Interviewer: A proline sits at the start of a helix in this site, with a nanobody's loops gathered around it. The target is the ATP-binding protein of a NitT/TauT family transport system from [Pseudomonas] boreopolis, and both chains are numbered sequentially, without an antibody scheme.

Target: MLQLLRLAELEGGDLRLTATGQRFVEAGTDARKHLLSQQLATYVPLAAHIRRVLDDRASHQAPLSRFSDELEDHMSEDNAAQTLRAVISWARYGEYFAYDEQAGLLTLDNPT

Starting nanobody: QVQLVESGGGSVQAGGSLRLSCAASGSISYIHLLGWYRQAPGKQRELVAAIISRRYINYADFVKGRFTISRDNAKNTVYLQMNSLKPEDTAVYYCKAMIAKSKSYIGYSEYWGQGTQVTVSS

Backbone model:
Amino acid sequence: MLQLLRLAELEGGDLRLTATGQRFVEAGTDARKHLLSQQLATYVPLAAHIRRVLDDRASHQAPLSRFSDELEDHMSEDNAAQTLRAVISWARYGEYFAYDEQAGLLTLDNPT
Amino acid sequence: QVQLVESGGGSVQAGGSLRLSCAASGSISYIHLLGWYRQAPGKQRELVAAIISRRYINYADFVKGRFTISRDNAKNTVYLQMNSLKPEDTAVYYCKAMIAKSKSYIGYSEYWGQGTQVTVSS
């Protein structure tokens, strides 16, 4: 995750923080969440795709199956579920988008 | 599959302006990111500005207010207008594209231009 989000990189076999990673470690809670959402949008295309679909809908909501059906064209059902679970976990922390597990709905509280 | 061609670099006095262009050609369906990175001597390559998901704009903190990214929708060309340039903006500027392999945005390819030098004299 750290390398995918450009918060860390390998240098000579050692893991070290990028400038963005250093800011993330030093930030307070709100700044850290904002920085994570920026890195998700930039470096995780699936996360940005989900966010854009939600922004473009009048309801700012979509069922999880909207995205799992797309992924299952390219991977197993189990791998699709695992991939979405990981992205949702990251997005929840960064407040990039939300997931109502009881309703099975992805949602936005902060549409743009 | 995708080619990115930068232009518009050069030398300028501090306080001056430059406009960079990047033309994208080839298989450009499902563009996730089109934008600019830079690398100064002895530093890591870093984001300057990008258009993300054809809708969102992300600026690095150090360039907000001075640089403006824009695109020509008809030509698949992205521009970086750089105003109030400082000596610390001296770097090679690279165009970058991230293009998803499918509408799921799960697999993607990254493409870089050859880079264009920007030099800002004090």
């Amino acid at each position: 995750m750290l390398q995918l989000l450009r918060l860390a990189e390998l240098e000579g076999g050692d893991l070290r923080l990028t400038a963005t990673g250093q800011r993330f470690v030093e930030a307070g809670t709100d700044a850290r969440k904002h920085l994570l959402s920026q890195q998700l949008a930039t470096y995780v295309p699936l996360a940005a795709h989900i966010r854009r679909v939600l922004d473009d809908r009048a309801s700012h909501q979509a069922p999880l199956s909207r995205f799992s059906d797309e992924l299952e064209d390219h991977m197993s059902e189990d791998n699709a579920a695992q991939t979405l679970r990981a992205v949702i976990s990251w997005a929840r922390y960064g407040e990039y988008f939300a997931y109502d597990e009881q309703a099975g709905l992805l949602t936005l509280d902060n549409p743009t | 599959q995708v080619q990115l061609v930068e232009s518009g670099g050069g030398s300028v006095q501090a306080g001056g302006s430059l406009r960079l262009s990047c033309a994208a050609s080839g298989s450009i369906s499902y563009i996730h990111l089109l934008g600019w990175y830079r690398q100064a001597p002895g530093k890591q390559r870093e984001l300057v500005a990008a258009i993300i998901s054809r809708r969102y704009i992300n600026y690095a903190d150090f360039v907000k207010g001075r640089f403006t990214i824009s695109r020509d929708n008809a030509k698949n060309t992205v521009y970086l207008q750089m105003n109030s340039l400082k000596p610390e903006d001296t770097a090679v500027y690279y165009c970058k594209a991230m293009i998803a392999k499918s509408k799921s945005y799960i697999g993607y390819s990254e493409y870089w231009g050859q880079g264009t030098q920007v030099t800002v004299s004090s």

Designer: Every structure and outcome here is a computed prediction, and none is a measurement. Each mutant is compared with the incumbent, the best design so far.

Interviewer: Is I52Y, in CDR2, predicted to be the better binder?

Designer: No, predicted far worse. The isoleucine rests against the target's A41 and T42, and with tyrosine no reliable pose emerges. The ring may be too bulky there.

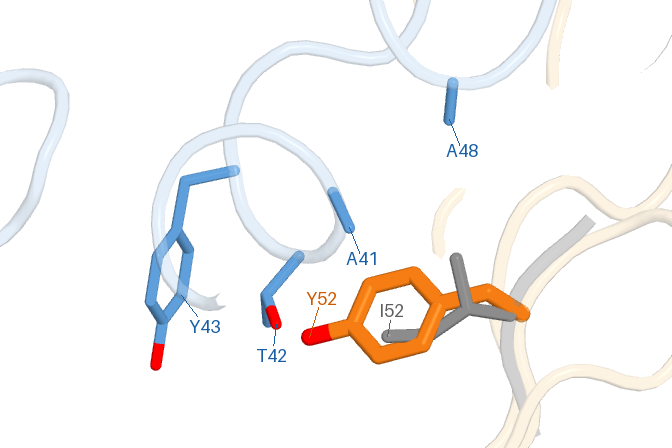
I52Y overlaid on the earlier pose near target A41 and T42, with the old side chain gray, the new one orange and target residues blue. Only one of the repeated predictions is pictured each time, with dashes for its possible hydrogen bonds; some don't hold up in repeat predictions, and the text doesn't count them.

Interviewer: Tag the prediction for Y105Q, in CDR3: better, worse or tie.

Designer: Worse, by far. The tyrosine lies against the target's P45 and H49, and its backbone hydrogen-bonds to that of L46. Glutamine leaves the docking uncertain, perhaps because an amide cannot replace the ring's broad surface.

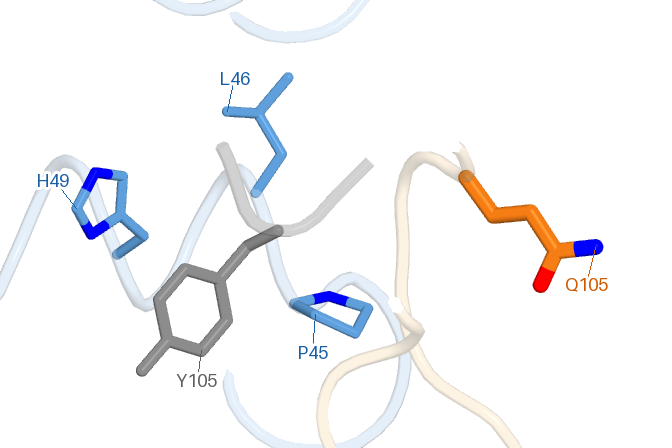
Y105Q overlaid on the earlier pose near target P45, L46 and H49.

Interviewer: Is Y105K a predicted gain in affinity?

Designer: No, a large predicted loss, with no dependable pose. Lysine has a long carbon chain, but it too lacks a flat face for the target's proline and histidine.

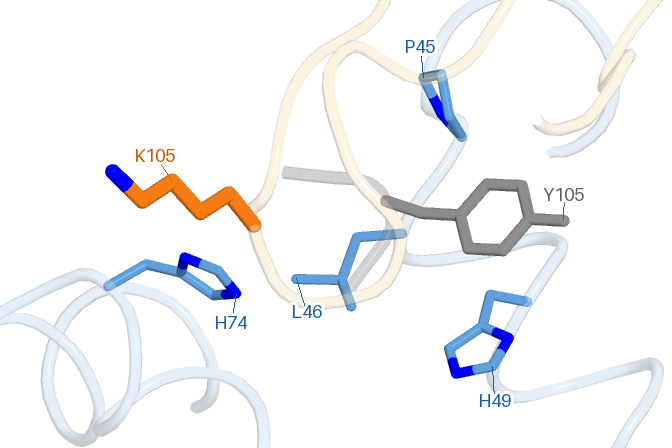
Y105K overlaid on the earlier pose near target P45, H49 and H74.

Interviewer: Is S53K, in CDR2, expected to bind better?

Designer: No, far worse. The serine's backbone hydrogen-bonds to the target's R52, whereas the mutant has no trustworthy placement. A long, positive side chain probably fits poorly beside that arginine.

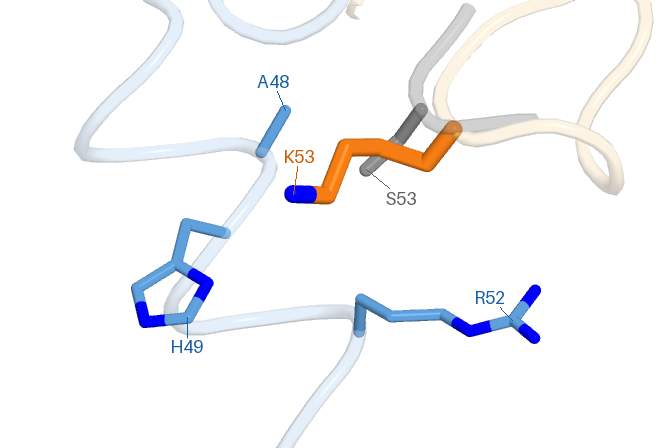
S53K near target A48, H49 and R52.

Interviewer: Which tag does Y105N get?

Designer: Worse, by a wide margin, and the pose is again unresolved. Glutamine, lysine and asparagine could all supply the backbone bond, so the ring's packing on the target's P45 and H49 seems to be what is missed.

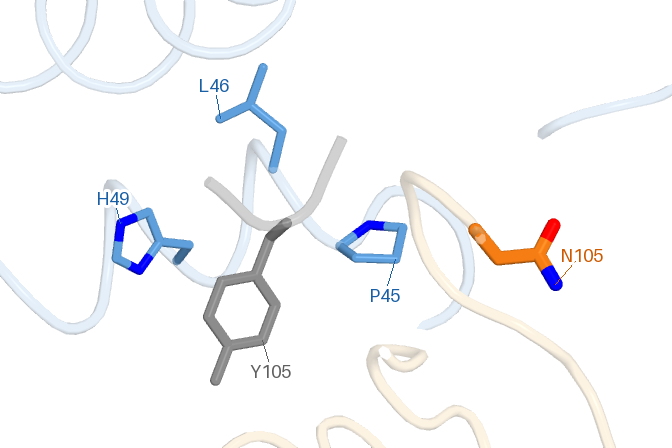
Y105N overlaid on the earlier pose near target P45, L46 and H49.

Interviewer: Does M98R, in CDR3, raise predicted affinity?

Designer: No, it cuts it sharply. Methionine only grazes the target's T42, Y43 and P45, yet arginine yields no convincing complex. Burying a charge there may be costly.

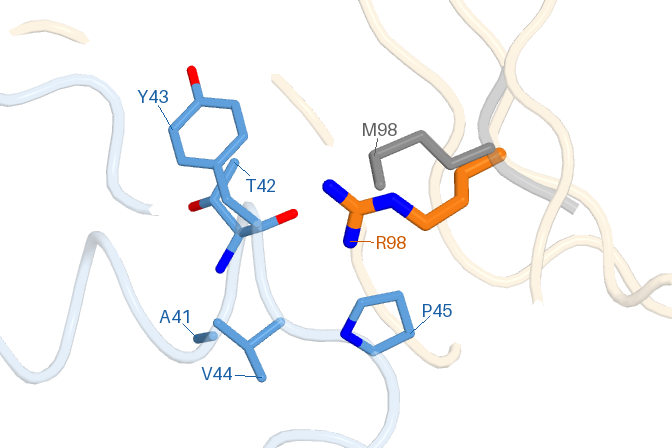
M98R overlaid on the earlier pose near target T42, Y43 and P45.

Interviewer: Is S53Y predicted to be the better binder?

Designer: No, far worse. Tyrosine packs against the target's A48, H49 and R52, but the backbone hydrogen bond to R52 goes. As with lysine, a large side chain may push the loop out of position.

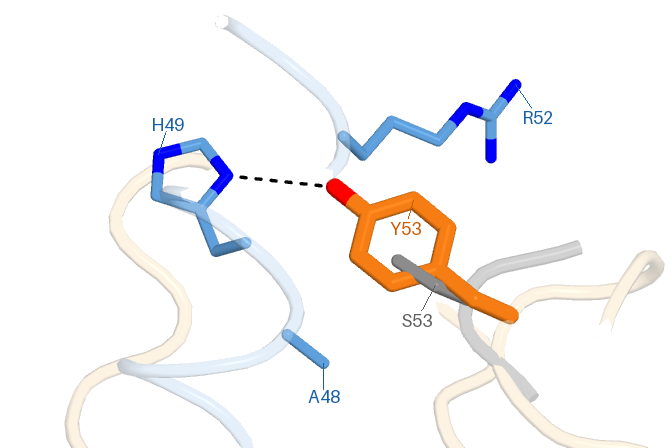
S53Y near target A48, H49 and R52.

Interviewer: Better, worse or tie for I52L?

Designer: Much worse, with no secure pose to replace isoleucine's packing on the target's A41 and T42. Leucine is the same size but branches farther from the backbone, so shape may matter as well as bulk.

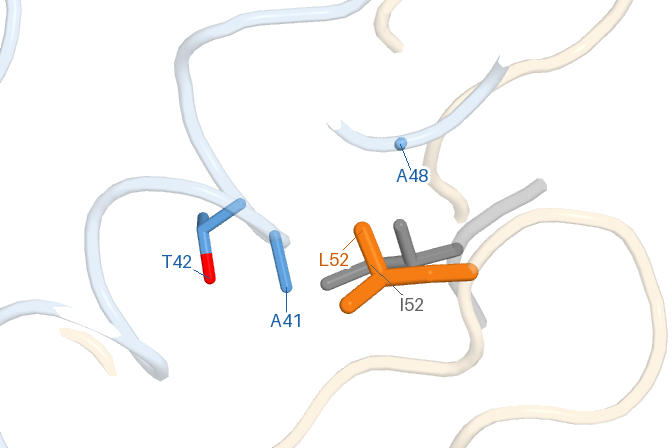
I52L near target A41, T42 and A48.

Interviewer: Does Y56K, in CDR2, improve computed affinity?

Designer: No, it falls steeply. The tyrosine leans on the target's R52 and hydrogen-bonds to D55. Lysine could in principle pair with that aspartate, but no firm pose appears, possibly because a charge replaces the ring beside R52.

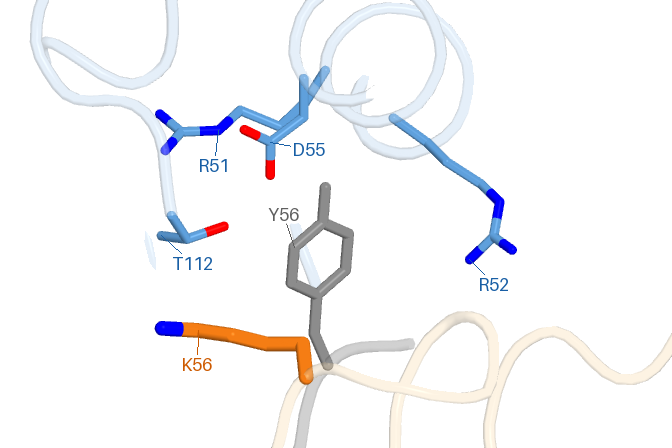
Y56K near target R51, R52 and D55.

Interviewer: Is S104Y, in CDR3, predicted to bind better?

Designer: Yes, and it becomes the incumbent. Serine touches only the target's H74, while tyrosine covers E70, L71 and H74, which plausibly explains the gain. Elsewhere, the nanobody's R55 adds a salt bridge to target D55, its K96 leaves the like-charged target R6, and its I52 loses its packing on A41 and T42.

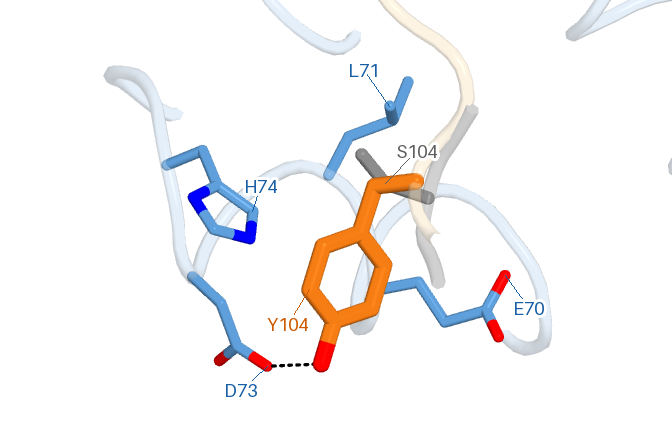
S104Y near target E70, L71 and H74.

Interviewer: How would you tag K103P, next door?

Designer: Better, so it joins S104Y in the incumbent. Lysine has no lasting contact, whereas proline settles against the target's H49. It may also stiffen CDR3 in a useful shape.

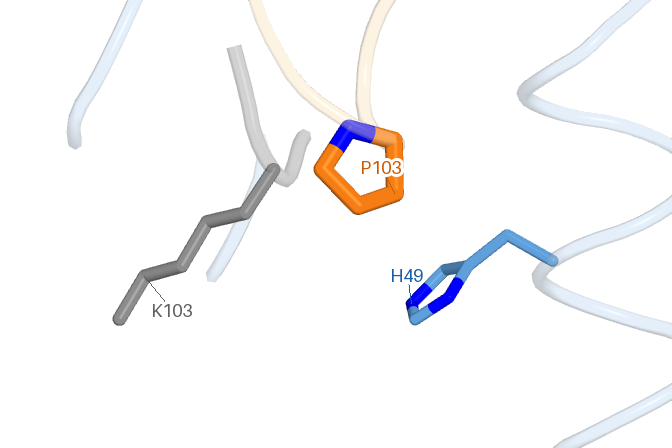
K103P near target H49.

Interviewer: Is R55L, in CDR2, a predicted affinity gain?

Designer: No, a large loss. The arginine forms salt bridges with the target's D55 and D56, hydrogen-bonds to the backbone of T112, and packs on R52 and D55. Leucine keeps only the R52 packing, so the charged tip appears essential.

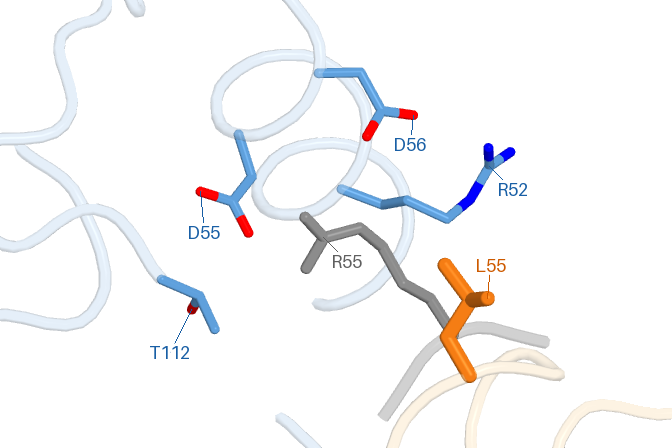
R55L near target R52, D55, D56 and T112.

Interviewer: Is Y56R expected to be the better binder?

Designer: No, far worse. Arginine gives up tyrosine's contacts with the target's R52 and D55 and lies against A41 instead. The nanobody's I52 regains T42, but its R55 loses the D55 packing and the bond to T112. Both positive replacements suggest that the ring helps organize this patch.

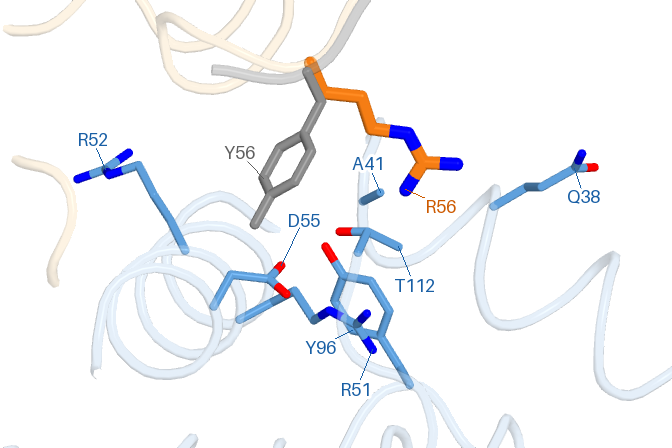
Y56R near target A41, R52, D55 and T112.

Interviewer: Tag E110F, in CDR3.

Designer: Worse. Glutamate makes a salt bridge with the target's R6, which phenylalanine merely brushes. The nanobody's P103 gains a backbone bond to target L46, while its Y108 comes off P45. The lost charge pair is the likeliest cause.

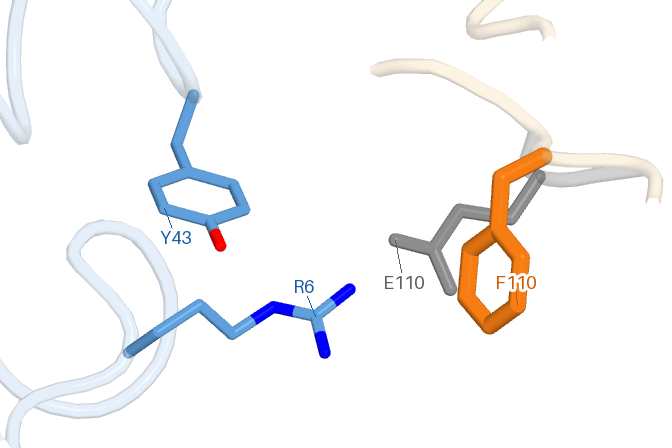
E110F near target R6 and Y43.

Interviewer: Does S53Y raise predicted affinity on the current incumbent?

Designer: No, it again lowers it greatly. Serine here touches the target's A48 and makes two hydrogen bonds to R52. Tyrosine packs on A48, H49 and R52 and bonds to H49, but loses both links to R52. Among other shifts, the nanobody's Y30 loses its own bond to R52, and its R55 loses the D55 salt bridge and nears the like-charged R52. The added packing apparently cannot pay for that disruption.

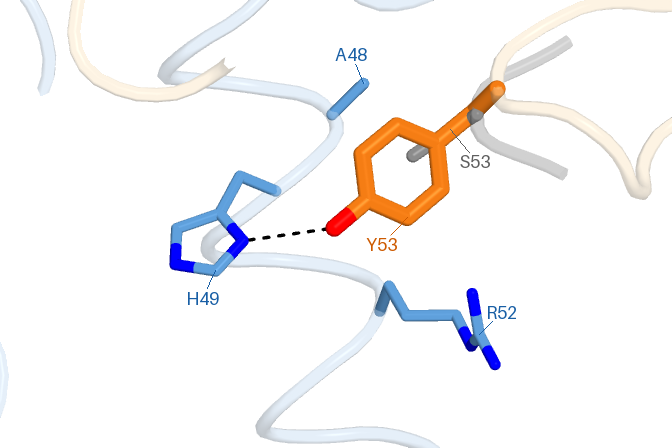
S53Y on the updated design, near target A48, H49 and R52.

Interviewer: Is I106T, in CDR3, predicted to bind better?

Designer: No, comparably, so isoleucine stays. In the incumbent it touches the target's L4, V44 and L46. Threonine keeps the latter two, suggesting that the L4 contact adds little.

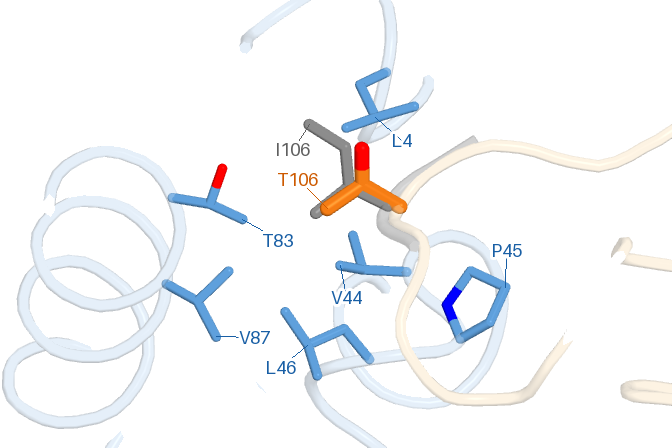
I106T near target L4, V44 and L46.

Interviewer: Better, worse or tie for Y108V, also in CDR3?

Designer: Better, and the swap is kept. Tyrosine hydrogen-bonds to the target's R6 and packs on Y43 and P45. Valine retains only P45, but the nanobody's P103 gains a backbone bond to L46. The smaller residue may let the loop seat more closely, though that bond also appears with E110F and S53Y, so the contacts don't fully explain the gain.

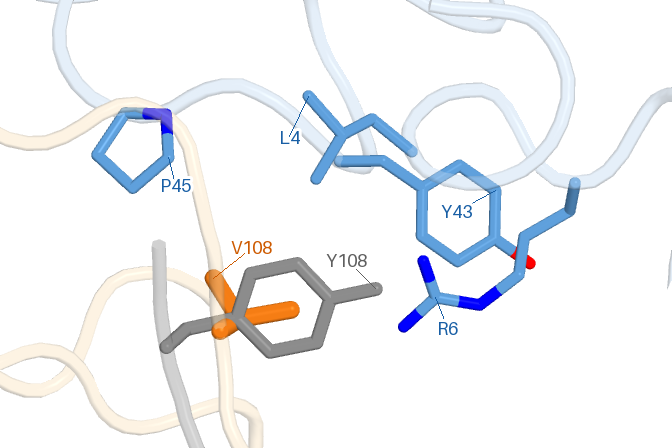
Y108V near target R6, Y43 and P45.

Interviewer: Is H32R, in CDR1, a gain in modelled affinity?

Designer: No, a severe drop. Histidine hydrogen-bonds to the target's backbone at A41 and T42 and rests on P45. With arginine the binding position is uncertain, perhaps because it is too long for those close contacts.

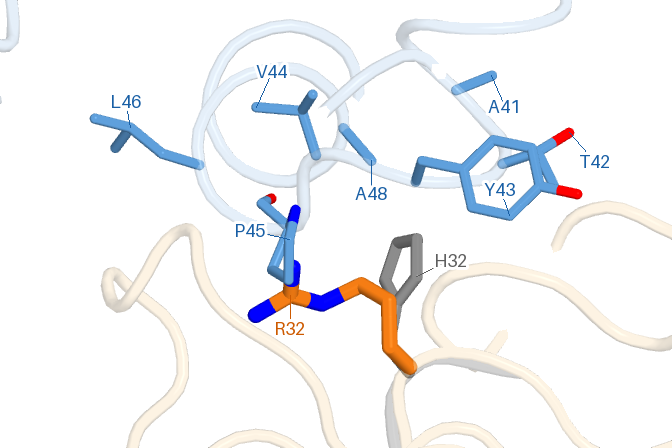
H32R overlaid on the earlier pose near target A41, T42 and P45.

Interviewer: Is I52V predicted to be the better binder?

Designer: No, about the same, so the incumbent stands. Isoleucine now only skims the target's A41 and T42, and valine skims A41. Unlike leucine and tyrosine, valine keeps the branch next to the backbone, which may be what counts, although those swaps are on the starting design.

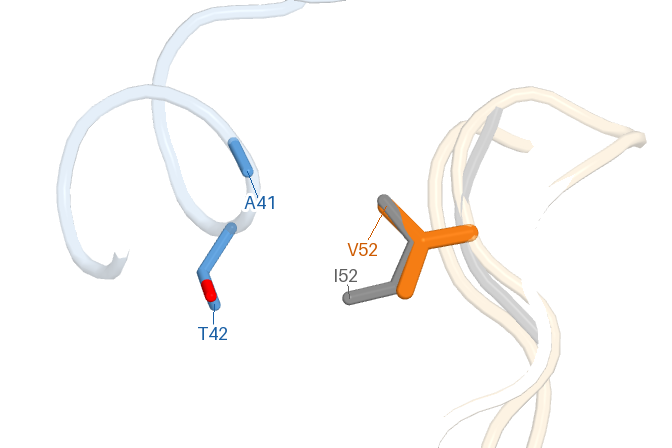
I52V near target A41 and T42.

Interviewer: Which design comes out best overall?

Designer: The one carrying K103P, S104Y and Y108V. It is predicted to bind far better than the start, with a confidently modelled interface.

Final nanobody: QVQLVESGGGSVQAGGSLRLSCAASGSISYIHLLGWYRQAPGKQRELVAAIISRRYINYADFVKGRFTISRDNAKNTVYLQMNSLKPEDTAVYYCKAMIAKSPYYIGVSEYWGQGTQVTVSS

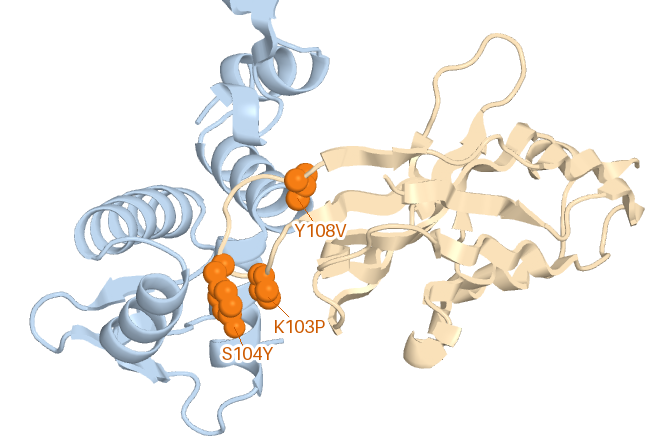
The final complex, with the target pale blue, the nanobody pale orange and the side chains changed from the start as orange spheres.

Interviewer: What does this target want from a binder?

Designer: Around the target's P45, the predictions favor close, uncharged packing: histidine at nanobody position 32, methionine at 98, tyrosine at 105 and a compact valine at 108. They favor proline at 103 against the target's H49, and tyrosine at 104 across E70, L71 and H74. The backbone at 103 and 105 bonds to target L46.

At the target's R52, D55 and D56, they favor a small serine at nanobody position 53, arginine at 55 and tyrosine at 56, while glutamate at 110 pairs with target R6. Position 52 takes isoleucine or valine, and 106 isoleucine or threonine.

They disfavor leucine or tyrosine at 52, bulk at 53, trading the ring at 105 for a flexible polar side chain, long positive side chains at 32, 56 or 98, and removing the charge at 55 or 110.